# Designing a nanobody against an Azospira inquinata copper-binding protein

The target is a copper-binding protein from Azospira inquinata.

Target sequence: MSPIPIAGQGTVPAESEAPAIPALIRKVDIAKARVMLTHAPVPSLHMSAMTMYFPVKDPAQLQGLKPGMKVQVVFSEREGRVEVAGIRAEE

Starting nanobody, numbered sequentially rather than by an antibody scheme: QVQLVESGGGLVRTGGSLRLSCAASGSGFTILITKWYRQAPGLQREWIATIASNGNQDYASSVEGRFTGSRENEETVYLYLNNLEPEDTAVYYCEVLIEETMRFYWGQGTQVTVSS

Predicted structure:
């Protein structure tokens, strides 16, 4: 019964167990349901700090988010796809 | 349809060097992040390096200082393996994040064998 190798620890639900990653919003693209983040490293996915667009699992989470906001982000990987599973403004 | 091709493995003596490559086949694909892993016989797969398109690089302590990644272009990334020891013998894999799909894809692996 091997866990899913390296796509995280294969937990269900993965979002409730993944750590939040600090990030800065650079752009919000409601129409394409994505957000550009400058994010801290994501150790669970072995992802370096960088700035890039991410698709958002639930586009409603983008409401009220604006460039310049600091956020806490939960990333998920499902079947290889990386997306924002949760995003909340700090404070 | 994205296919990853690793190459550059082989047999080398202790102290030798190899260059592995990881390339996305097909036109128009952009690699954002390349992760390198290895799996030695009887062991679990081990993360060893991450090379990001912005130039950031991270290494596991077991290889830091000996292995160096570099991006050749948007579709090809190299991993230079220096000062190889028998304990580096493993199948080496790349896993890459492709911008156009936002998915990670695995290569099929390339064997590195270091003889004493």
């Amino acid at each position: 019964m091997s866990p899913i190798p390296i796509a995280g620890q294969g937990t269900v639900p993965a979002e409730s167990e993944a750590p939040a990653i600090p990030a800065l919003i650079r752009k919000v693209d409601i129409a394409k349901a994505r957000v550009m983040l400058t994010h801290a490293p994501v150790p669970s996915l072995h992802m370096s700090a960088m700035t890039m667009y991410f698709p958002v699992k639930d586009p409603a989470q983008l409401q009220g988010l604006k460039p310049g906001m600091k956020v806490q982000v939960v990333f998920s990987e499902r079947e290889g796809r990386v997306e924002v599973a949760g995003i909340r403004a700090e404070e | 349809q994205v296919q990853l091709v690793e190459s550059g493995g082989g047999l080398v003596r202790t102290g030798g060097s190899l260059r592995l490559s990881c390339a996305a086949s097909g036109s128009g694909f952009t690699i954002l992040i390349t992760k390198w892993y290895r799996q030695a016989p009887g062991l679990q797969r081990e993360w060893i390096a991450t090379i990001a398109s912005n130039g950031n690089q991270d290494y596991a302590s077991s290889v830091e200082g000996r292995f160096t990644g570099s991006r050749e272009n948007e579709e090809t990334v190299y991993l230079y393996l220096n000062n190889l020891e028998p304990e580096d013998t493993a199948v080496y894999y790349c896993e890459v994040l492709i911008e156009e799909t936002m998915r990670f894809y695995w290569g099929q692996g390339t064997q590195v064998t270091v003889s004493s």

Every structure and outcome below comes from computational prediction, not from measurement.

## Step 1: Positions 33, 54 and 56

The binder takes I to P at position 33, N to T at 54 and N to H at 56. I33 rests against target M47 and M50, and both asparagines hydrogen-bond to the backbone of target A49.

Carrying these substitutions, the binder is predicted to attach far less firmly, so the starting design remains the baseline, the best so far. No reliable pose emerges. Proline may distort CDR1, but no single change can be blamed.

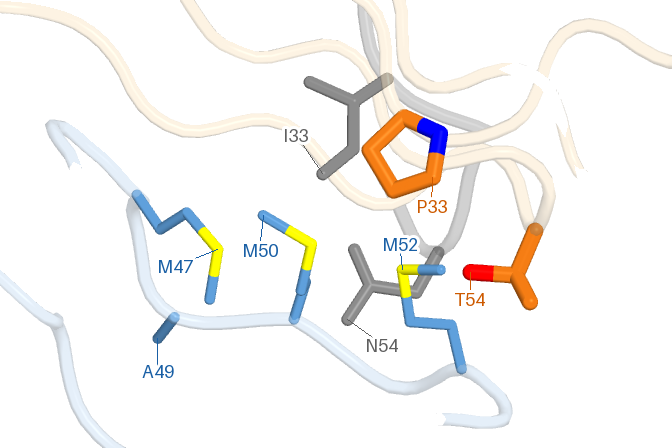
I to P at position 33 and N to T at 54 near target M47, A49 and M50, with old side chains gray, new ones orange and target residues blue. In every panel, a dashed line is a polar contact in that particular model; some don't hold up in repeat predictions, and the text doesn't count them.

## Step 2: Positions 32, 58 and 104

Next come L to I at position 32, D to N at 58 and F to N at 104. L32 touches target M52, D58 hydrogen-bonds to target S48, and F104 lies against target M47 and V82.

The modelled binder now binds less readily. I32 keeps its contact, N58 only grazes S48, and N104 trades nonpolar packing for a hydrogen bond to target E77. Either loss could explain the decline.

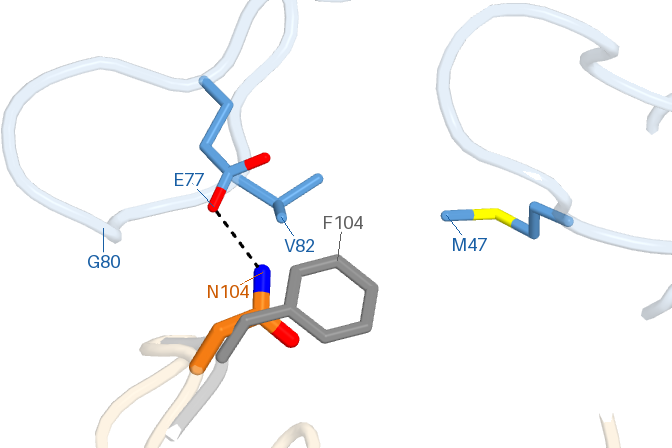
F to N at position 104, with target M47, E77, G80 and V82.

## Step 3: Position 32

L to V at position 32 shortens a CDR1 side chain that meets target M52.

Predicted binding rises, and this design becomes the baseline. Valine still reaches M52, so the contacts offer no clear explanation.

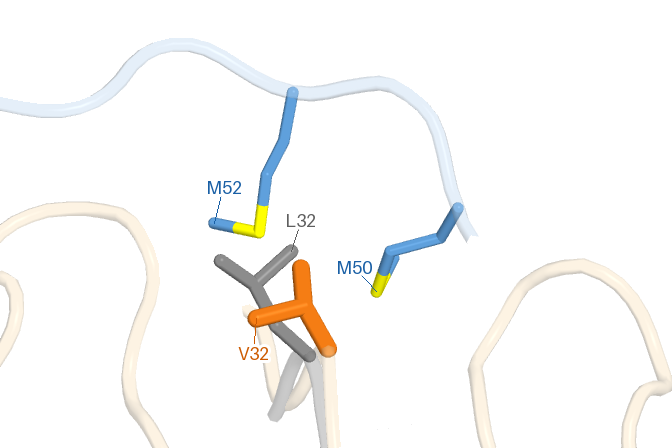
L to V at position 32, beside target M50 and M52.

## Step 4: Position 50

T to Y at position 50 replaces a CDR2 threonine that hydrogen-bonds to the backbone of target H46.

With tyrosine, the binder is expected to attach less firmly. Y50 leans on target M47 and S48 and hydrogen-bonds to the serine's backbone and side chain. However, the H46 bond disappears, as does binder D58's bond to S48, and here the losses seem to outweigh the gains.

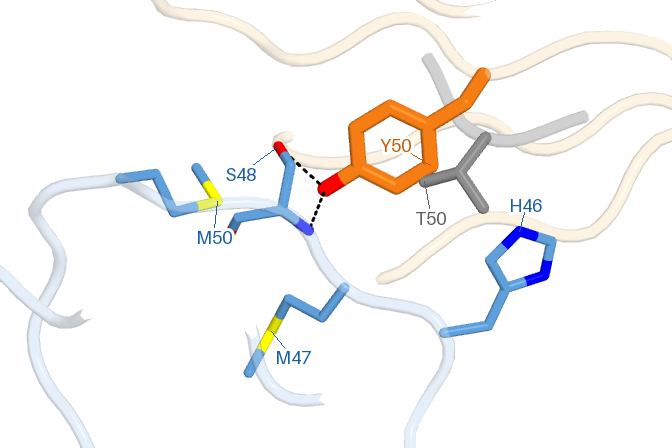
T to Y at position 50, with target H46, M47 and S48.

## Step 5: Position 97

L to N at position 97 puts an amide in CDR3, where leucine touches target M52.

The binder is now predicted to bind far less readily, and it cannot be placed with confidence. A polar group is probably a poor partner for methionine's greasy side chain.

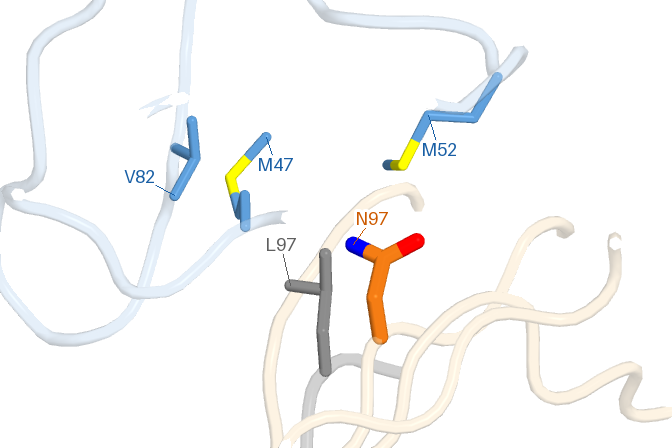
L to N at position 97, near target M47, M52 and V82.

## Step 6: Position 50

T to L at position 50 swaps the threonine bonded to target H46's backbone for a hydrocarbon side chain.

Computed binding drops sharply. Leucine contacts target H46 and M47, but its side chain cannot hydrogen-bond, and binder D58 loses its bond to target S48. Nonpolar contact alone appears to be poor compensation.

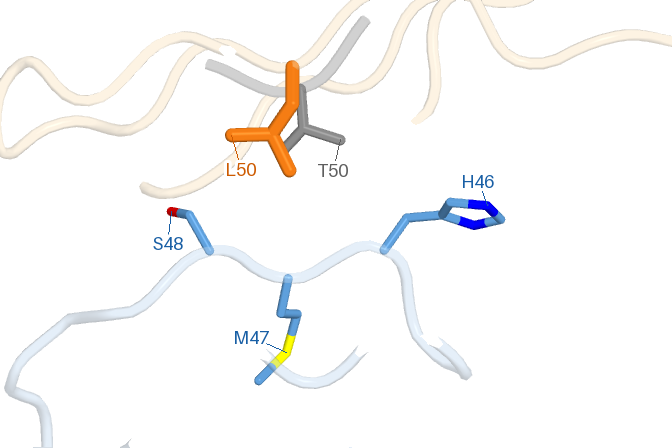
T to L at position 50, with target H46, M47 and S48.

## Step 7: Position 50

T to W at position 50 puts a large ring system in place of the same threonine beside target H46.

Carrying tryptophan, the binder is predicted to attach much less firmly. W50 keeps a bond to the H46 backbone and covers target H46, M47 and S48, yet binder D58 again lets go of S48. The indole may be too bulky to sit comfortably against this loop.

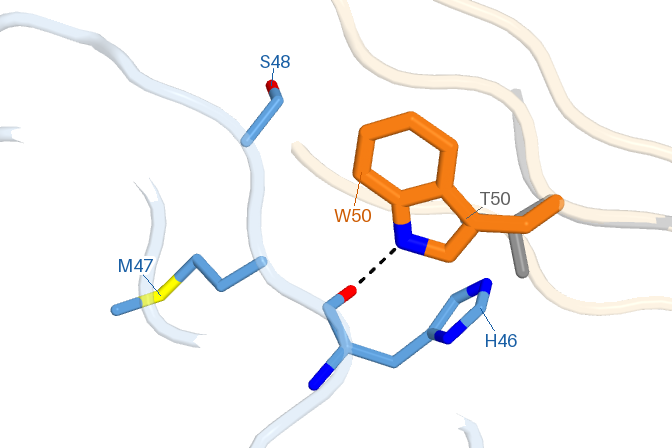
T to W at position 50 near target H46, M47 and S48, with the old binder laid onto the new pose.

## Step 8: Position 95

E to F at position 95 removes a CDR3 negative charge that sits close to another, target E77.

The modelled binder now binds far less readily and has no dependable pose. Relieving repulsion would ordinarily help, so the contacts do not explain this. Perhaps the glutamate supports the binder's own structure, or the ring does not fit.

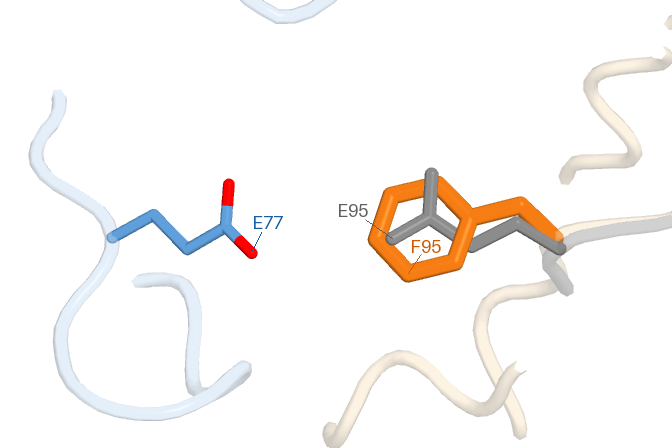
E to F at position 95 near target E77, with the variant laid onto the earlier pose.

## Step 9: Positions 32, 50 and 104

This step combines V to A at position 32, T to Y at 50 and F to I at 104. V32 touches target M52, T50 bonds to target H46's backbone, and F104 rests on target M47 and V82.

Predicted binding rises, and all three substitutions enter the baseline. A32 makes only glancing contact. Y50 lies against H46 and hydrogen-bonds to target S48, while I104 meets target E77 and V82 and retains a backbone bond to target G80.

The neighbors adjust too. Binder K35 gains a bond to H46's backbone, binder A52 reaches target M50, and binder N56 switches from target A49 to S48, which binder D58 releases. Since tyrosine alone fares worse in step 4, its value may depend on its surroundings.

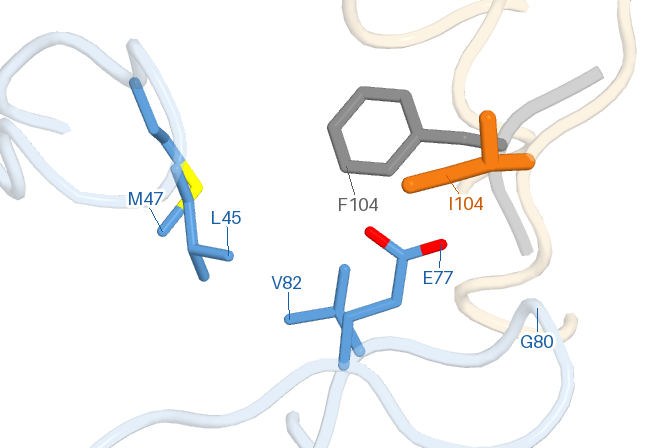
F to I at position 104, with target M47, E77, G80 and V82.

## Step 10: Position 50

Y to I at position 50 removes the ring lying against target H46 and the hydrogen bonds it makes to target S48.

With isoleucine, the binder is expected to attach far less firmly. I50 touches only target M47, binder N56 loses its S48 bond, and binder M102 leaves target M52. As with leucine, a purely nonpolar side chain seems ill suited to this loop's polar groups.

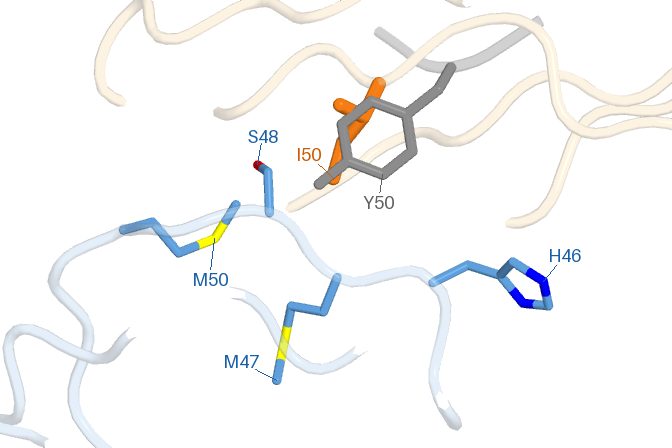
Y to I at position 50, beside target H46, M47 and S48.

## Step 11: Position 56

N to I at position 56 replaces the CDR2 asparagine that now hydrogen-bonds to target S48.

The binder is predicted to bind more readily, and I56 joins the baseline. Isoleucine nestles against S48, although binder I33 loses touch with target M50. With binder Y50 already bonding to that serine, nonpolar cover may be worth more than another polar partner.

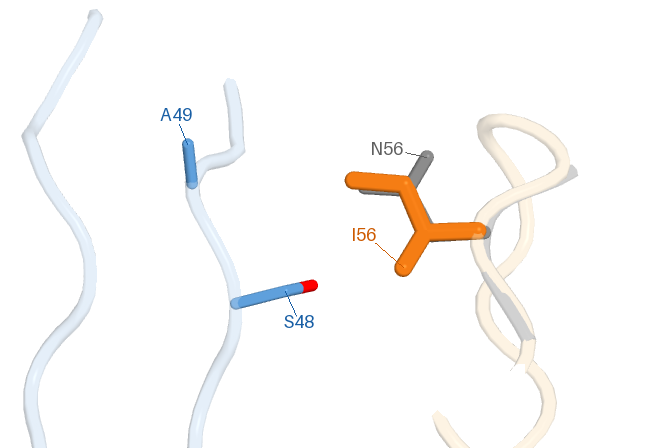
N to I at position 56, next to target S48 and A49.

## Step 12: Position 53

S to D at position 53 adds a charge in CDR2, where serine just brushes target M50.

Computed binding drops. Aspartate makes equally little contact, while binder A52 loses M50 and binder I33 regains it. The cause is unclear, though a carboxylate beside methionine may shed water without finding a partner.

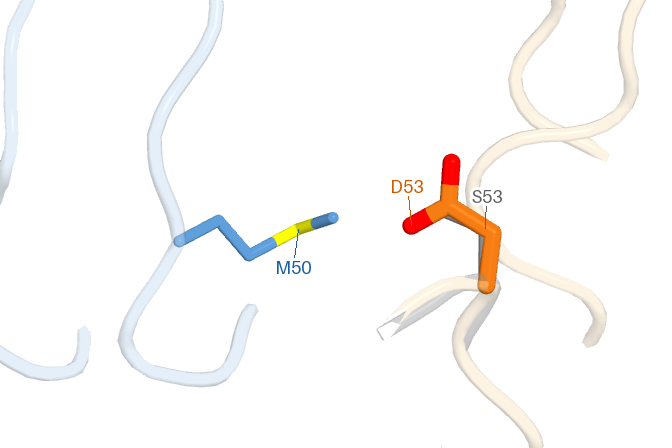
S to D at position 53 near target M50, with the old binder laid onto the new pose.

## Step 13: Positions 53, 100 and 102

S to D at position 53 returns, with E to D at 100 and M to Y at 102. S53 grazes target M50, E100 has no consistent target contact, and M102 sits among target M52, F54, P55 and V82.

Carrying all three, the binder is predicted to attach far less firmly, with no trustworthy pose. The decline exceeds that from D53 alone. A rigid tyrosine in methionine's niche is a plausible cause, though D100 could contribute.

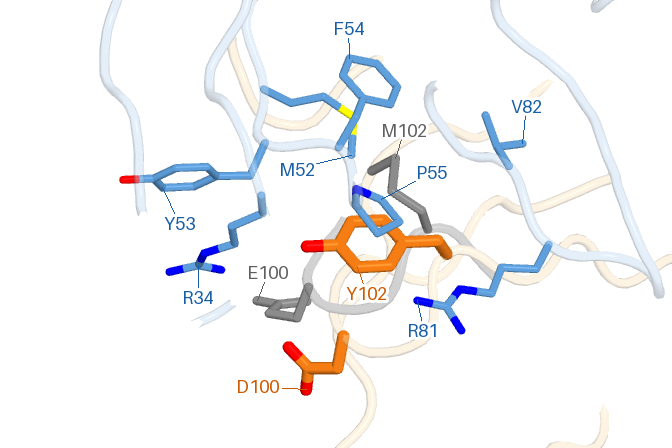
M to Y at position 102 and E to D at 100, with target R34, M52, F54, P55 and V82.

## Step 14: Position 104

I to F at position 104 restores the original CDR3 residue where isoleucine contacts target E77 and V82.

The modelled binder now binds less readily. Phenylalanine keeps V82 and the backbone bond to target G80 but misses E77. Binder L97 also loses V82, and binder M102 loses target M52. This reversal isolates an advantage for isoleucine, which may let its neighbors settle closer.

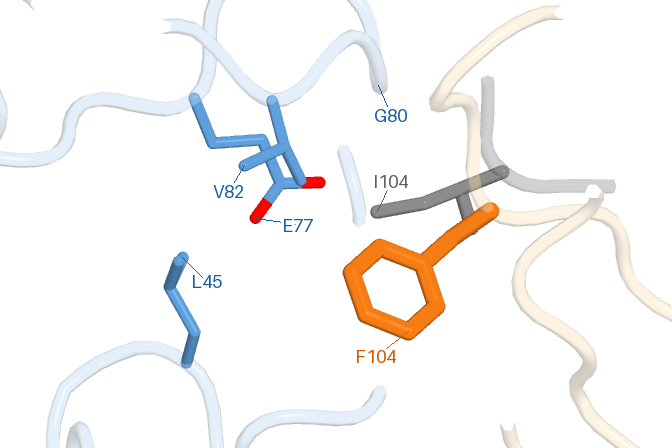
I to F at position 104, with target L45, E77, G80 and V82.

## Step 15: Position 33

I to Q at position 33 puts a polar side chain in CDR1, where isoleucine rests on target M47.

Predicted binding falls steeply, and the binder's placement becomes uncertain. Much as in step 5, a target methionine appears to need a hydrophobic partner.

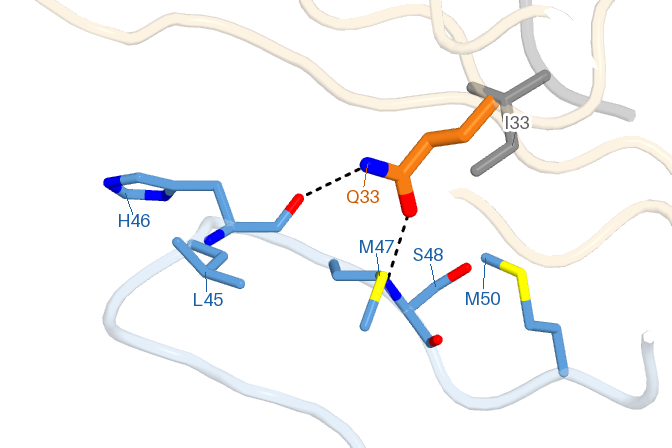
I to Q at position 33, near target H46, M47 and M50.

## Step 16: Position 102

M to W at position 102 enlarges the side chain tucked among target M52, F54, P55 and V82.

With tryptophan, the binder is expected to attach much less firmly. W102 keeps P55 and the backbone bond to V82, touches target R81 and bonds to target Y53's backbone. It gives up packing against M52, F54 and V82, suggesting that the stiff ring cannot go where flexible methionine fits.

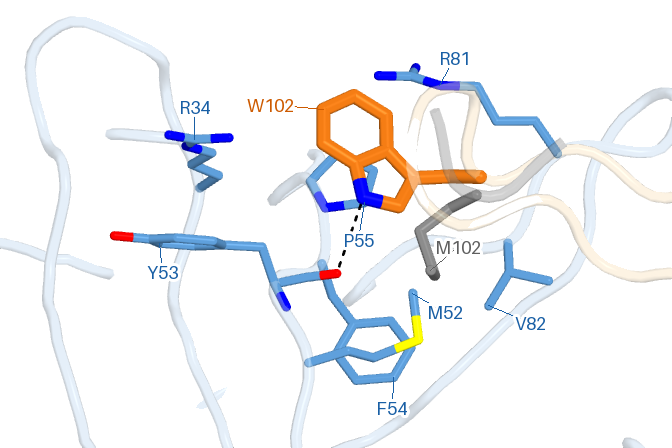
M to W at position 102, with target M52, Y53, F54, P55, R81 and V82.

## Step 17: Position 103

R to K at position 103 preserves a positive charge in CDR3. The arginine hydrogen-bonds to target E79's backbone and lies against the similarly charged target R81.

The binder is predicted to bind about as before, and the baseline keeps arginine. Lysine still touches R81, but both the E79 bond and the close approach of like charges vanish. Those effects may cancel.

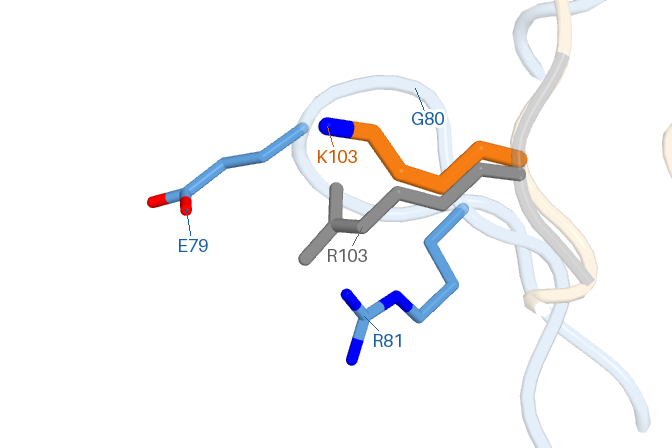
R to K at position 103, beside target E79, G80 and R81.

## Step 18: Position 104

I to A at position 104 trims the side chain touching target E77 and V82 to a methyl group.

Computed binding drops sharply, and no convincing pose remains. Alanine can still form backbone hydrogen bonds, so the likely problem is the missing hydrophobic bulk.

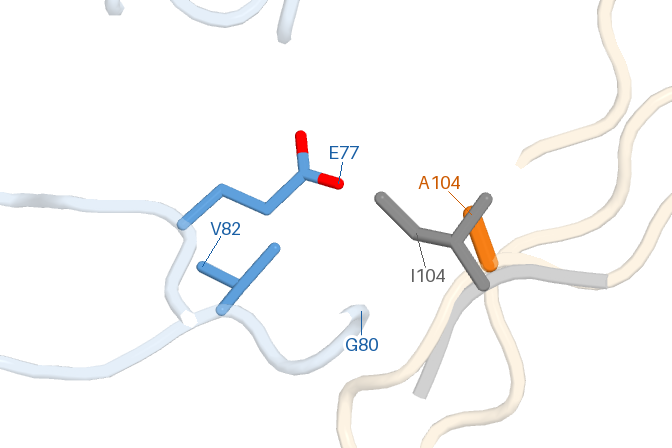
I to A at position 104 near target E77, G80 and V82, with the variant laid onto the earlier pose.

## Step 19: Positions 35, 50 and 99

The substitutions are K to Y at position 35, Y to N at 50 and E to L at 99. K35 hydrogen-bonds to the backbone of target L45 and H46, Y50 spans target H46 to S48, and E99 touches target M52.

Carrying this set, the binder is predicted to attach far less firmly and cannot be reliably positioned. Disrupting its hold on the H46 loop is a likely cause, but the individual effects cannot be separated.

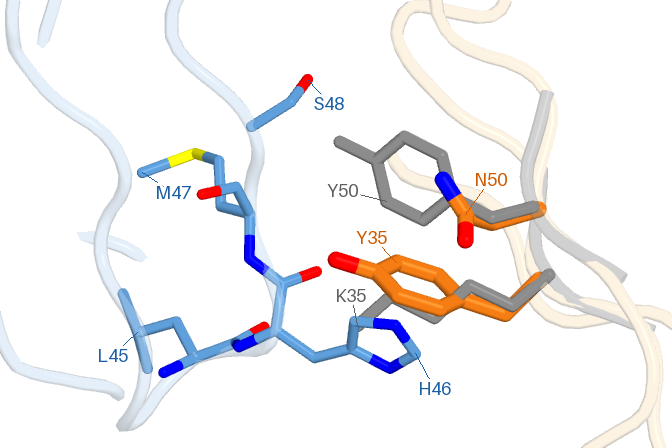
K to Y at position 35 and Y to N at 50 near target L45 to S48, with the variant laid onto the earlier pose.

## The final design

The best design is the baseline from step 11, predicted to bind far better than the start and modelled with a confident interface. It carries L to A at position 32 (by way of V), T to Y at 50, N to I at 56 and F to I at 104.

Final sequence: QVQLVESGGGLVRTGGSLRLSCAASGSGFTIAITKWYRQAPGLQREWIAYIASNGIQDYASSVEGRFTGSRENEETVYLYLNNLEPEDTAVYYCEVLIEETMRIYWGQGTQVTVSS

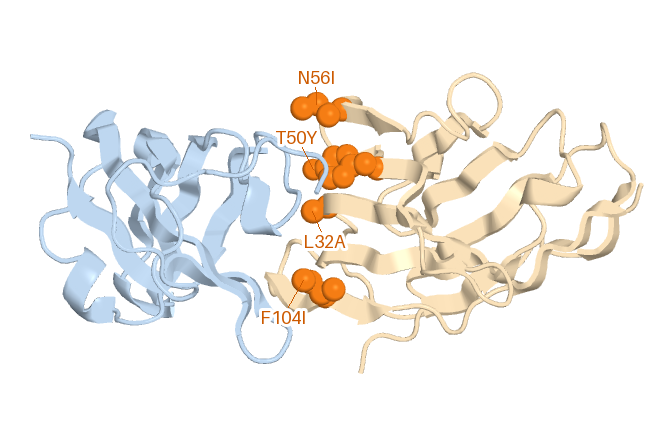
The final complex, with the target pale blue, the binder pale orange and side chains that differ from the start as orange spheres.

## What this target wants from a binder

Along target L45 to A49, the predictions favor hydrogen bonding backed by close packing. Binder K35, Y50 and N54 supply the bonds, while W47 and I56 add nonpolar contact. Tyrosine at 50 appears in an improved design only alongside A32 and I104. Leucine, isoleucine and tryptophan are best avoided there.

Around target M47, M52, F54 and V82, the predictions favor well-fitted hydrophobic side chains: isoleucine at binder position 33, leucine at 97, flexible methionine at 102 and isoleucine at 104. The last two also pair their backbones with target V82 and G80.

They disfavor polar replacements at binder positions 33 and 97, bulky rings at 95 and 102, aspartate at 53 and alanine at 104. Position 103 is more forgiving and accepts either arginine or lysine.